User: How does this 93-residue minibinder sit on its target, a CsbD family protein from Mycobacteriales?

Target: MSDKNAAQDAVKGVVEGAKGKVKEAVGTVTGRDDMIREGHAQQDKAESQRDAAKKEAQAEQARAEAHIDEQRQKADQDPES

Starting binder: SISKSEVEEFVDDIMDIIRPFLGLSPKKYNKYRKKLDKAAEKADSPESFVDLVESVFDIILEILEEQGISKELRKKAKEELSEEIAEIVEALR

Structure prediction before any mutation:
């Protein structure tokens, strides 16, 4: 149960977004439409990565809540296991 | 905390973007790479990673000014880069 995977995915999304924005800005000032398109595609990928990280974090929170409830239930049923 | 290898890869990737498309000489490349390496050394938290990204954006704007890119285009680039900073802060909160 590594909780660092969600944080690493969020950082990857930020990294990709920053790189894509750099490409877009540089492409804009240099007049390179191909670079602008690459930057936009990279920013789209970054958004998907951040969305996936957010959903993974939400799933981890839901599992943690269920686990806490399960531990309380087990404590009531079988206090000496 | 943020992985050092991810930070170093980010710096590598940024320099690979800006060197060929902004035409950095080896001397300018080394100058800006050293600045980014120093900021990257300190990037061990979401807050310090934002500082690294700000350093990247400041360097890009400095390069554009050195190359004589018009003030209008530099202002547009600055606005786009500033929008990304706000998105990064929200994403890392």
């Amino acid at each position: 149960m590594s909780d660092k995977n969600a944080a690493q995915d969020a950082v990857k999304g930020v990294v990709e977004g920053a790189k894509g924005k750099v490409k877009e800005a540089v492409g804009t000032v240099t007049g390179r439409d191909d670079m602008i398109r690459e930057g936009h595609a990279q920013q789209d990928k970054a958004e998907s990565q951040r969305d996936a990280a957010k959903k993974e974090a939400q799933a981890e929170q839901a599992r943690a809540e269920a686990h806490i409830d399960e531990q309380r239930q087990k404590a009531d049923q079988d206090p000496e296991s | 905390s943020i992985s050092k290898s991810e930070v170093e890869e980010f710096v590598d990737d940024i320099m690979d973007i800006i060197r060929p498309f902004l035409g950095l000489s080896p001397k300018k490349y080394n100058k800006y790479r050293k600045k980014l390496d120093k900021a990257a050394e300190k990037a061990d938290s979401p807050e310090s990673f934002v500082d690294l990204v700000e350093s990247v954006f400041d360097i890009i704007l400095e390069i554009l000014e050195e190359q004589g890119i018009s003030k209008e285009l530099r202002k547009k680039a600055k606005e786009e880069l500033s929008e990304e900073i706000a998105e990064i802060v929200e994403a890392l909160r």

Advisor: All structures and binding effects here are computed, not measured. The binder's helices 1, 3 and 4 hold a helical stretch rich in valine and alanine. Binder F10 and F49 meet target V15; binder I14, F57 and I60 surround target V22; and binder L64, I69 and L73 cover target V29. Binder D13 forms a salt bridge with target K19. From here on, residues belong to the binder unless marked as the target's, and the baseline is the best design so far.

User: Does D13Q/F21D/I60V/L81W reduce predicted binding?

Advisor: Yes, it sharply reduces predicted binding. In the baseline, D13 pairs with target K19, F21 lies against target R32 and M35, and I60 and L81 touch target V22 and A25, respectively. The variant cannot be placed reliably. Lost charge pairing, lost packing or crowding could each contribute, but no replacement can be singled out.

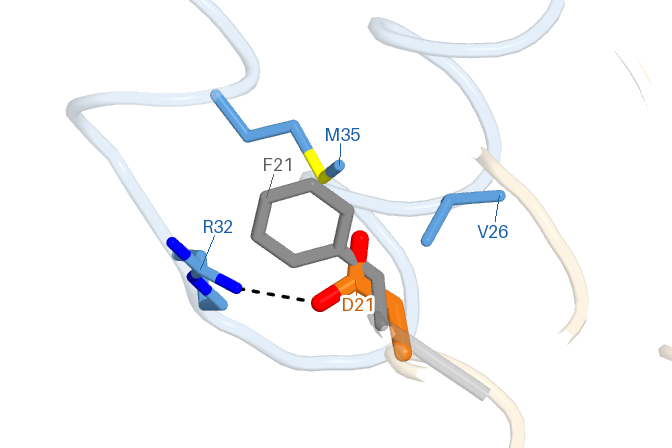
F21D beside target V26, R32 and M35, with the old side chain gray, the new one orange and target residues blue. These views use one predicted model apiece and draw its polar contacts as dashes; the discussion ignores those that don't recur across predictions.

User: State whether L64M is favourable or unfavourable for modelled binding.

Advisor: Strongly unfavourable, by prediction. L64 rests on target V29, whereas with methionine no dependable binding arrangement emerges. A flexible, unbranched chain may fit that valine less well, though this hardly explains so large a loss.

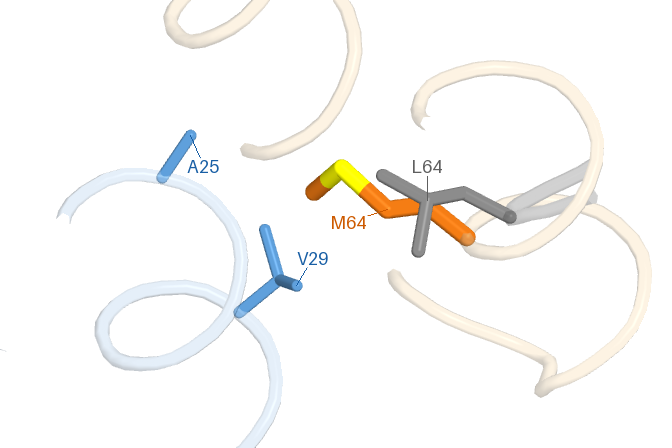
L64M overlaid on the earlier pose, with target A25 and V29.

User: What happens to binding if we go with E87Q?

Advisor: Nothing really; predicted binding is roughly unchanged. Both side chains only graze target R50 from helix 4, suggesting that the negative charge contributes little. The starting design remains the baseline.

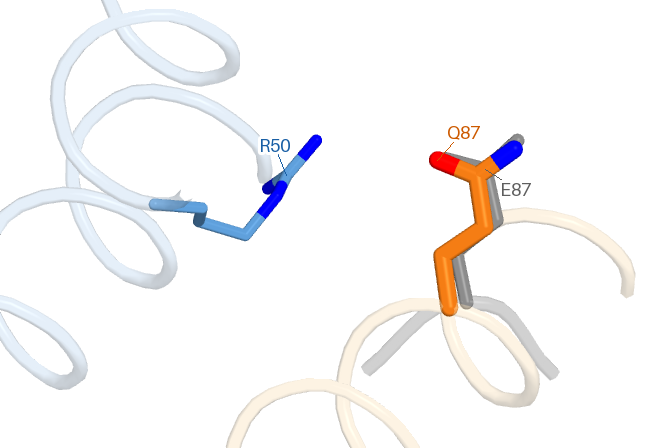
E87Q beside target R50.

User: Can the L22Y variant be expected to out-bind the baseline?

Advisor: No, it is predicted to fall far short. L22 in helix 1 contacts target V26, and the tyrosine variant has no trustworthy placement. Its larger ring and hydroxyl may be hard to accommodate against this nonpolar patch.

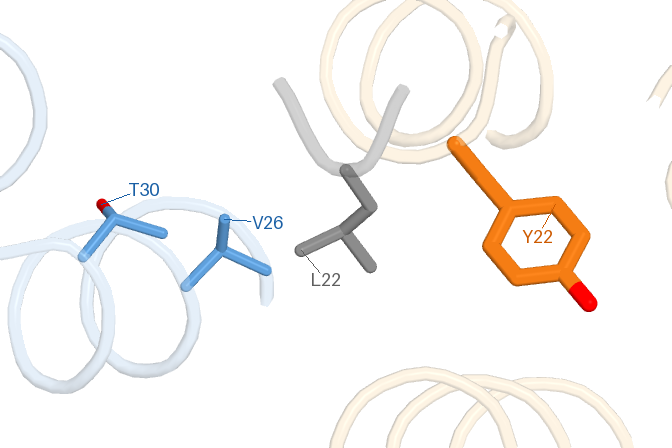
L22Y overlaid on the earlier pose, with target V26 and T30.

User: Would one expect E87W to bind less well than the baseline?

Advisor: No, comparable binding is expected. Tryptophan lies against target R50, which glutamate scarcely reaches, but L81 loses its contact with target A25. The two changes may offset each other, and the replacement is not kept.

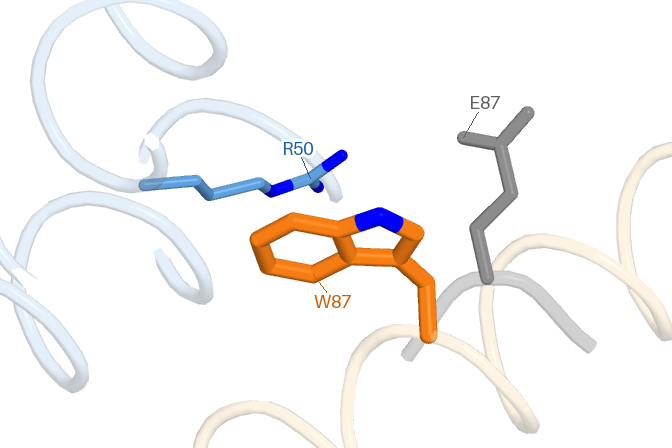
E87W beside target R50.

User: Does E87I reduce computed binding?

Advisor: No, it increases predicted binding and enters the baseline. Isoleucine turns the glancing contact with target R50 into packing. A91 also reaches that arginine and E84 gains target G17, while F49 loses target V15. A compact hydrophobic group may suit arginine's hydrocarbon stem. Since tryptophan also reaches it without benefit, shape probably matters.

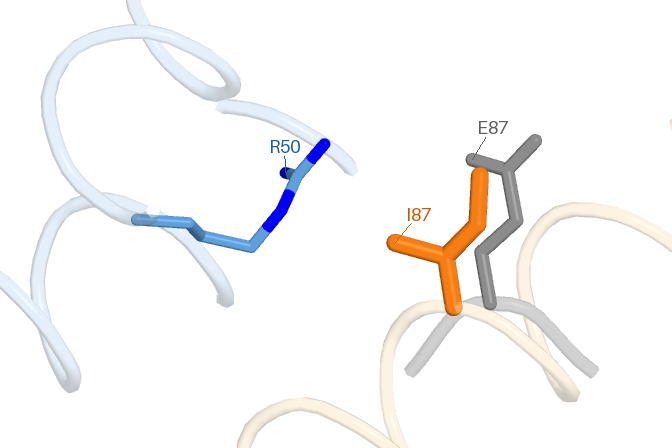
E87I beside target R50.

User: Is E84L favourable or unfavourable?

Advisor: Very unfavourable for modelled binding. E84 in helix 4 fits against target G17, A18 and K21 and hydrogen-bonds to the backbone of target A18. Leucine's side chain cannot make that bond, which may be why the variant finds no convincing position on the target.

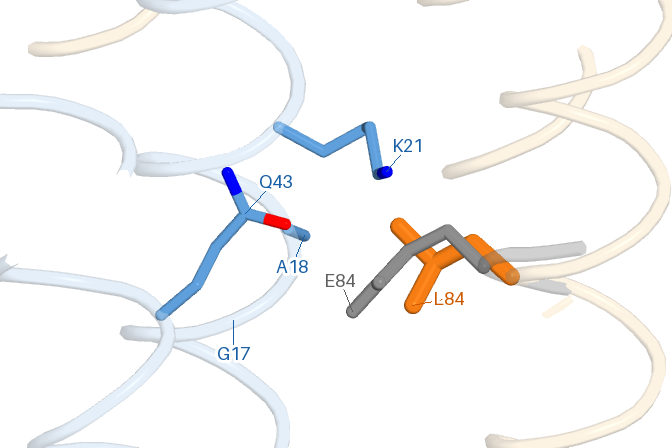
E84L overlaid on the earlier pose, with target G17, A18, K21 and Q43.

User: What happens with I2Y?

Advisor: Computed binding stays about level, so I2 remains. This loop position goes from brushing target V11 to resting on it. I17 gains target V22 and F49 regains target V15, but A91 loses target R50. Added contact does not guarantee a benefit.

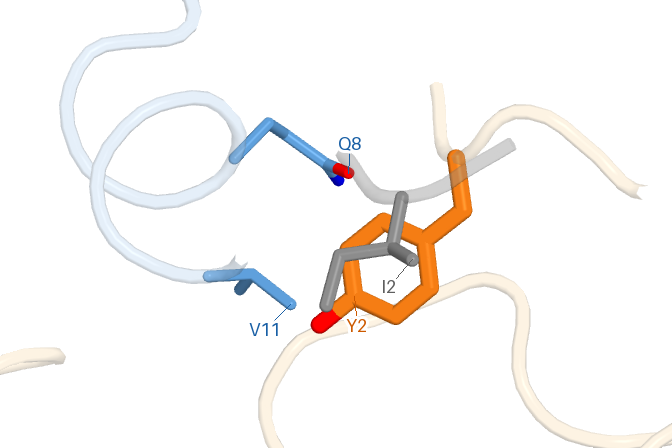
I2Y with target Q8 and V11, the old binder overlaid on the new pose.

User: Can E80L be expected to out-bind the baseline?

Advisor: Yes, it is predicted to, and it is carried forward. E80 in helix 4 forms a salt bridge with target K21 but sits near the like charge of target E24. Leucine instead packs against target E24, A25 and T28, while L81 gains target V22. Relieving repulsion and adding nonpolar contact plausibly outweigh the lost bridge.

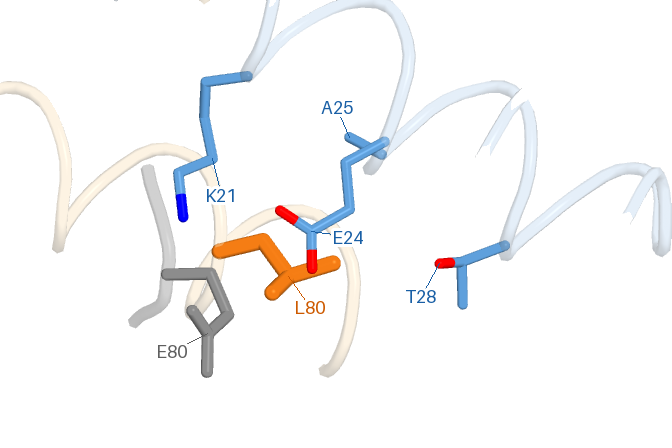
E80L among target K21, E24, A25 and T28.

User: Would one expect A91D to bind less well?

Advisor: Yes, the predicted result is weaker binding. Aspartate keeps alanine's contact with target R50 and adds salt bridges to target R50 and K54. F21 and F57 also gain contacts, though L80 loses target T28. The cost of stripping water from a carboxylate at this end of helix 4 may exceed what the bridges return.

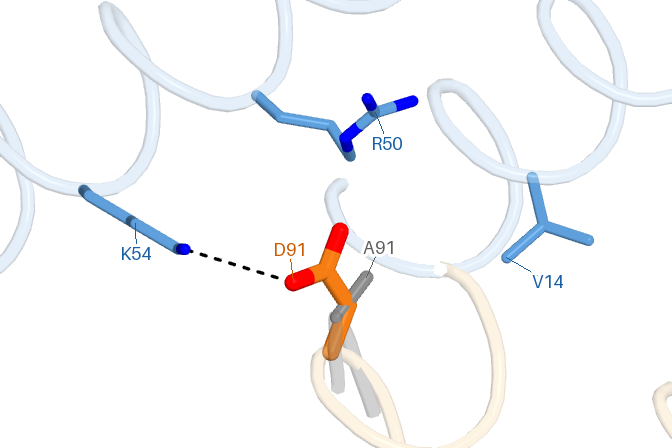
A91D with target V14, R50 and K54.

User: Does I69L reduce modelled binding?

Advisor: No, predicted binding holds. Either side chain reaches target V29 from the loop, so their different branching seems unimportant. New contacts from I17 to target V22 and V53 to target A18 bring no clear advantage, and the baseline stands.

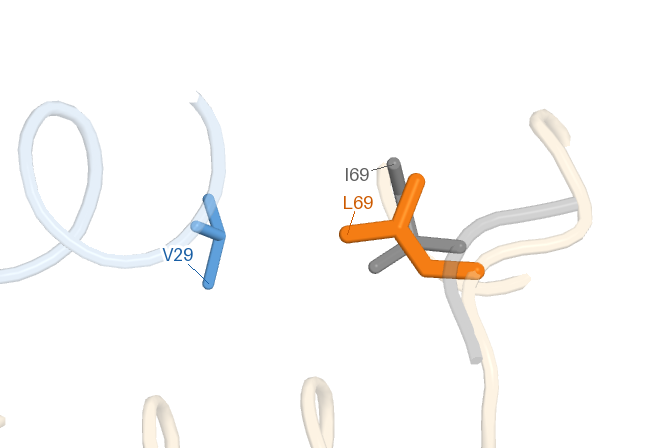
I69L beside target V29.

User: State whether L81E is favourable or unfavourable.

Advisor: Favourable in the predictions, and it joins the baseline. L81 in helix 4 touches target K21, V22 and A25, whereas glutamate has no lasting target contact. I17 gains target V22 and V26, and F49 gains target A18, while I60, I69 and L80 lose target V22, V29 and T28, respectively. The binder may settle differently, but the contacts do not clearly explain the gain.

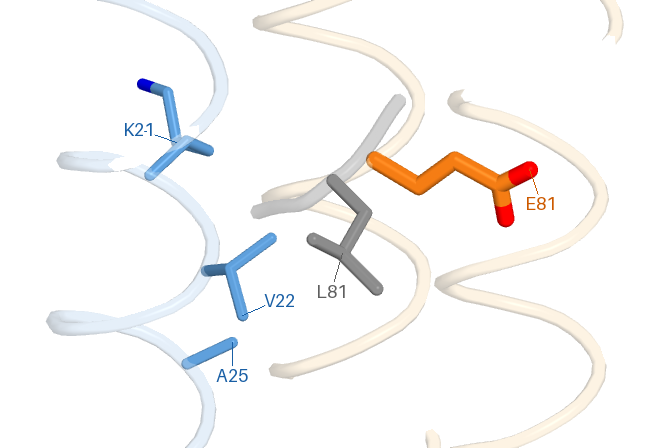
L81E with target K21, V22 and A25.

User: What happens if we go with A91T?

Advisor: Little changes in predicted binding, so alanine stays. It only skims target V14 and R50 in this baseline, whereas threonine packs against both and I87 regains target R50. There appears to be room for a small, uncharged side chain.

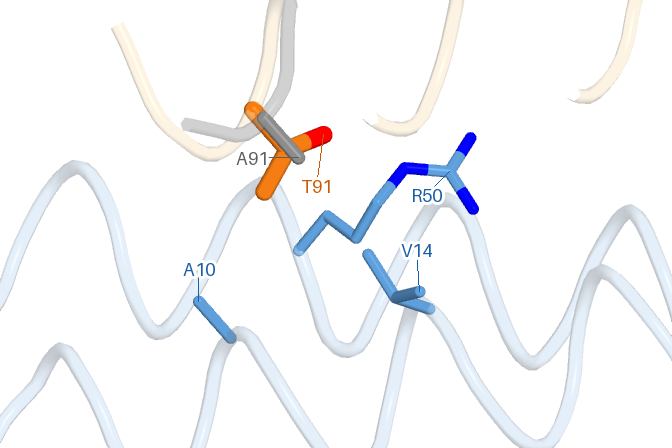
A91T with target A10, V14 and R50.

User: Can S3P be expected to out-bind the baseline?

Advisor: No, the prediction is a tie, and it is not adopted. Serine makes no persistent target contact and proline just brushes target V11, so this loop position seems peripheral.

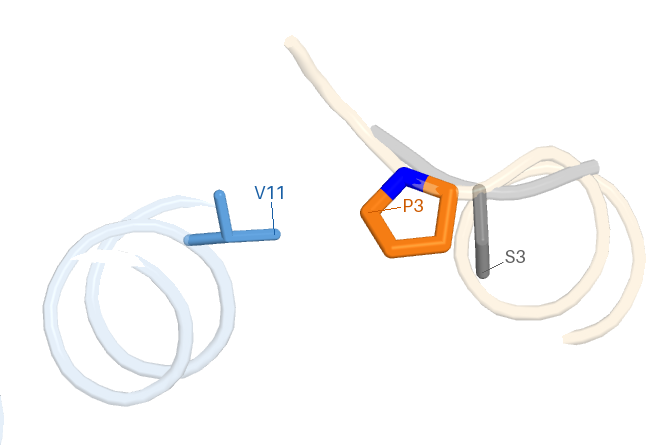
S3P beside target V11.

User: Is S1E/L64F/L73M/K76A expected to bind less well than the baseline?

Advisor: Yes, its predicted binding is weaker. Position 1 still grazes target V11, and position 73 still meets target V29. F64 extends from target V29 to target V26 and T30, while A76 nearly loses lysine's contact with target T28. F21 and I60 gain contacts, but I14 loses target K19 and L22 loses target V26. The ring may displace its neighbours, though the four effects cannot be separated.

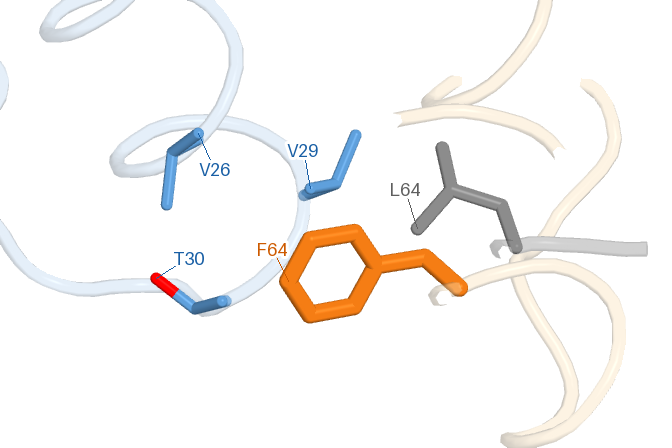
L64F with target V26, V29 and T30.

User: Does I18L reduce predicted binding?

Advisor: No, modelled binding holds, and the baseline is unchanged. I18 in helix 1 has no stable target contact, and leucine only just reaches target V26, probably too lightly to matter. F21 gains target V26 and V56 gains target V22, without evident benefit.

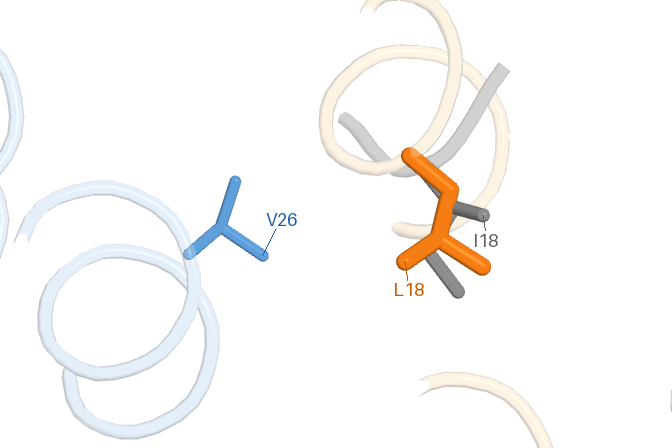
I18L beside target V26.

User: Is I2F/L73K/V89K/A91T favourable or unfavourable?

Advisor: Favourable for predicted binding, and all four are kept. F2 adds target V15 to isoleucine's contact with target V11. K73 preserves the contact with target V29, presumably through its hydrocarbon stem, and position 89 stays off the interface. T91 sits more closely than alanine against target V14 and R50. Elsewhere, I60, E83 and E84 gain target V22, K21 and G17, respectively, while F57 loses target A25. A91T alone looks neutral, and no single replacement can take the credit.

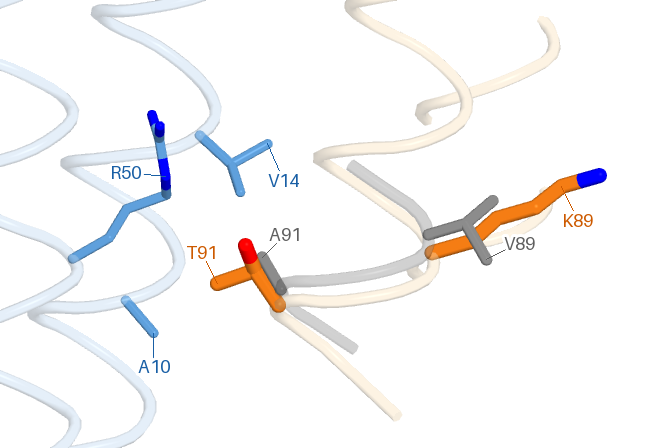
A91T and V89K with target A10, V14 and R50.

User: What happens with F21L/V53L/L80E/L92Q?

Advisor: Predicted binding gets weaker. L21 trades target R32 and M35 for target V26, and L53 closes on target A18. E80 keeps leucine's neighbours but brings negative charge back beside target E24, while Q92 gives up target A10, V11 and V14. L22, F57 and I60 also lose contacts, though V56 gains one. Repulsion and lost hydrophobic cover are plausible causes, but neither is isolated here.

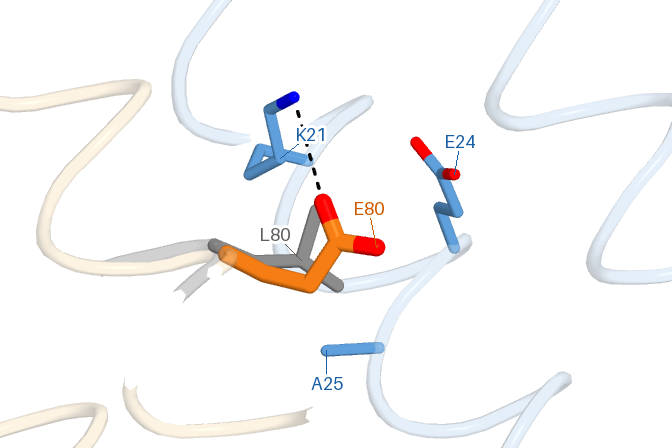
L80E with target K21, E24 and A25.

User: Which design comes out best overall?

Advisor: The one carrying I2F/L73K/E80L/L81E/E87I/V89K/A91T. It is predicted to bind far better than the start, with a confidently modelled interface.

Its sequence: SFSKSEVEEFVDDIMDIIRPFLGLSPKKYNKYRKKLDKAAEKADSPESFVDLVESVFDIILEILEEQGISKEKRKKAKELESEEIAIIKETLR

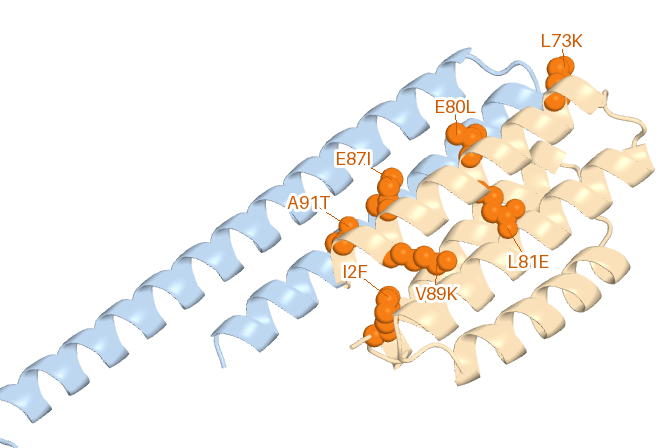
The final complex, with the target pale blue, the binder pale orange and side chains that differ from the start as orange spheres.

User: What does this target want from a binder?

Advisor: The predictions favour hydrophobic cover along its row of valines: F2, F10, F49, I88 and L92 around target V11, V14 and V15; I14, I17, F57 and I60 on target V22; and leucines at 22 and 64 on target V26 and V29. They favour keeping E84 with its backbone hydrogen bond, leucine at 80 beside target E24, and isoleucine at 87 against target R50. Position 91 suits a small, uncharged residue, and glutamate beats leucine at 81 for unclear reasons. The best design also pairs D13 and E83 with target K19 and K21, though neither bridge is tested alone.

The predictions argue against tyrosine at 22, methionine at 64, leucine at 84, and acidic residues at 80 or 91, even where these offer a salt bridge.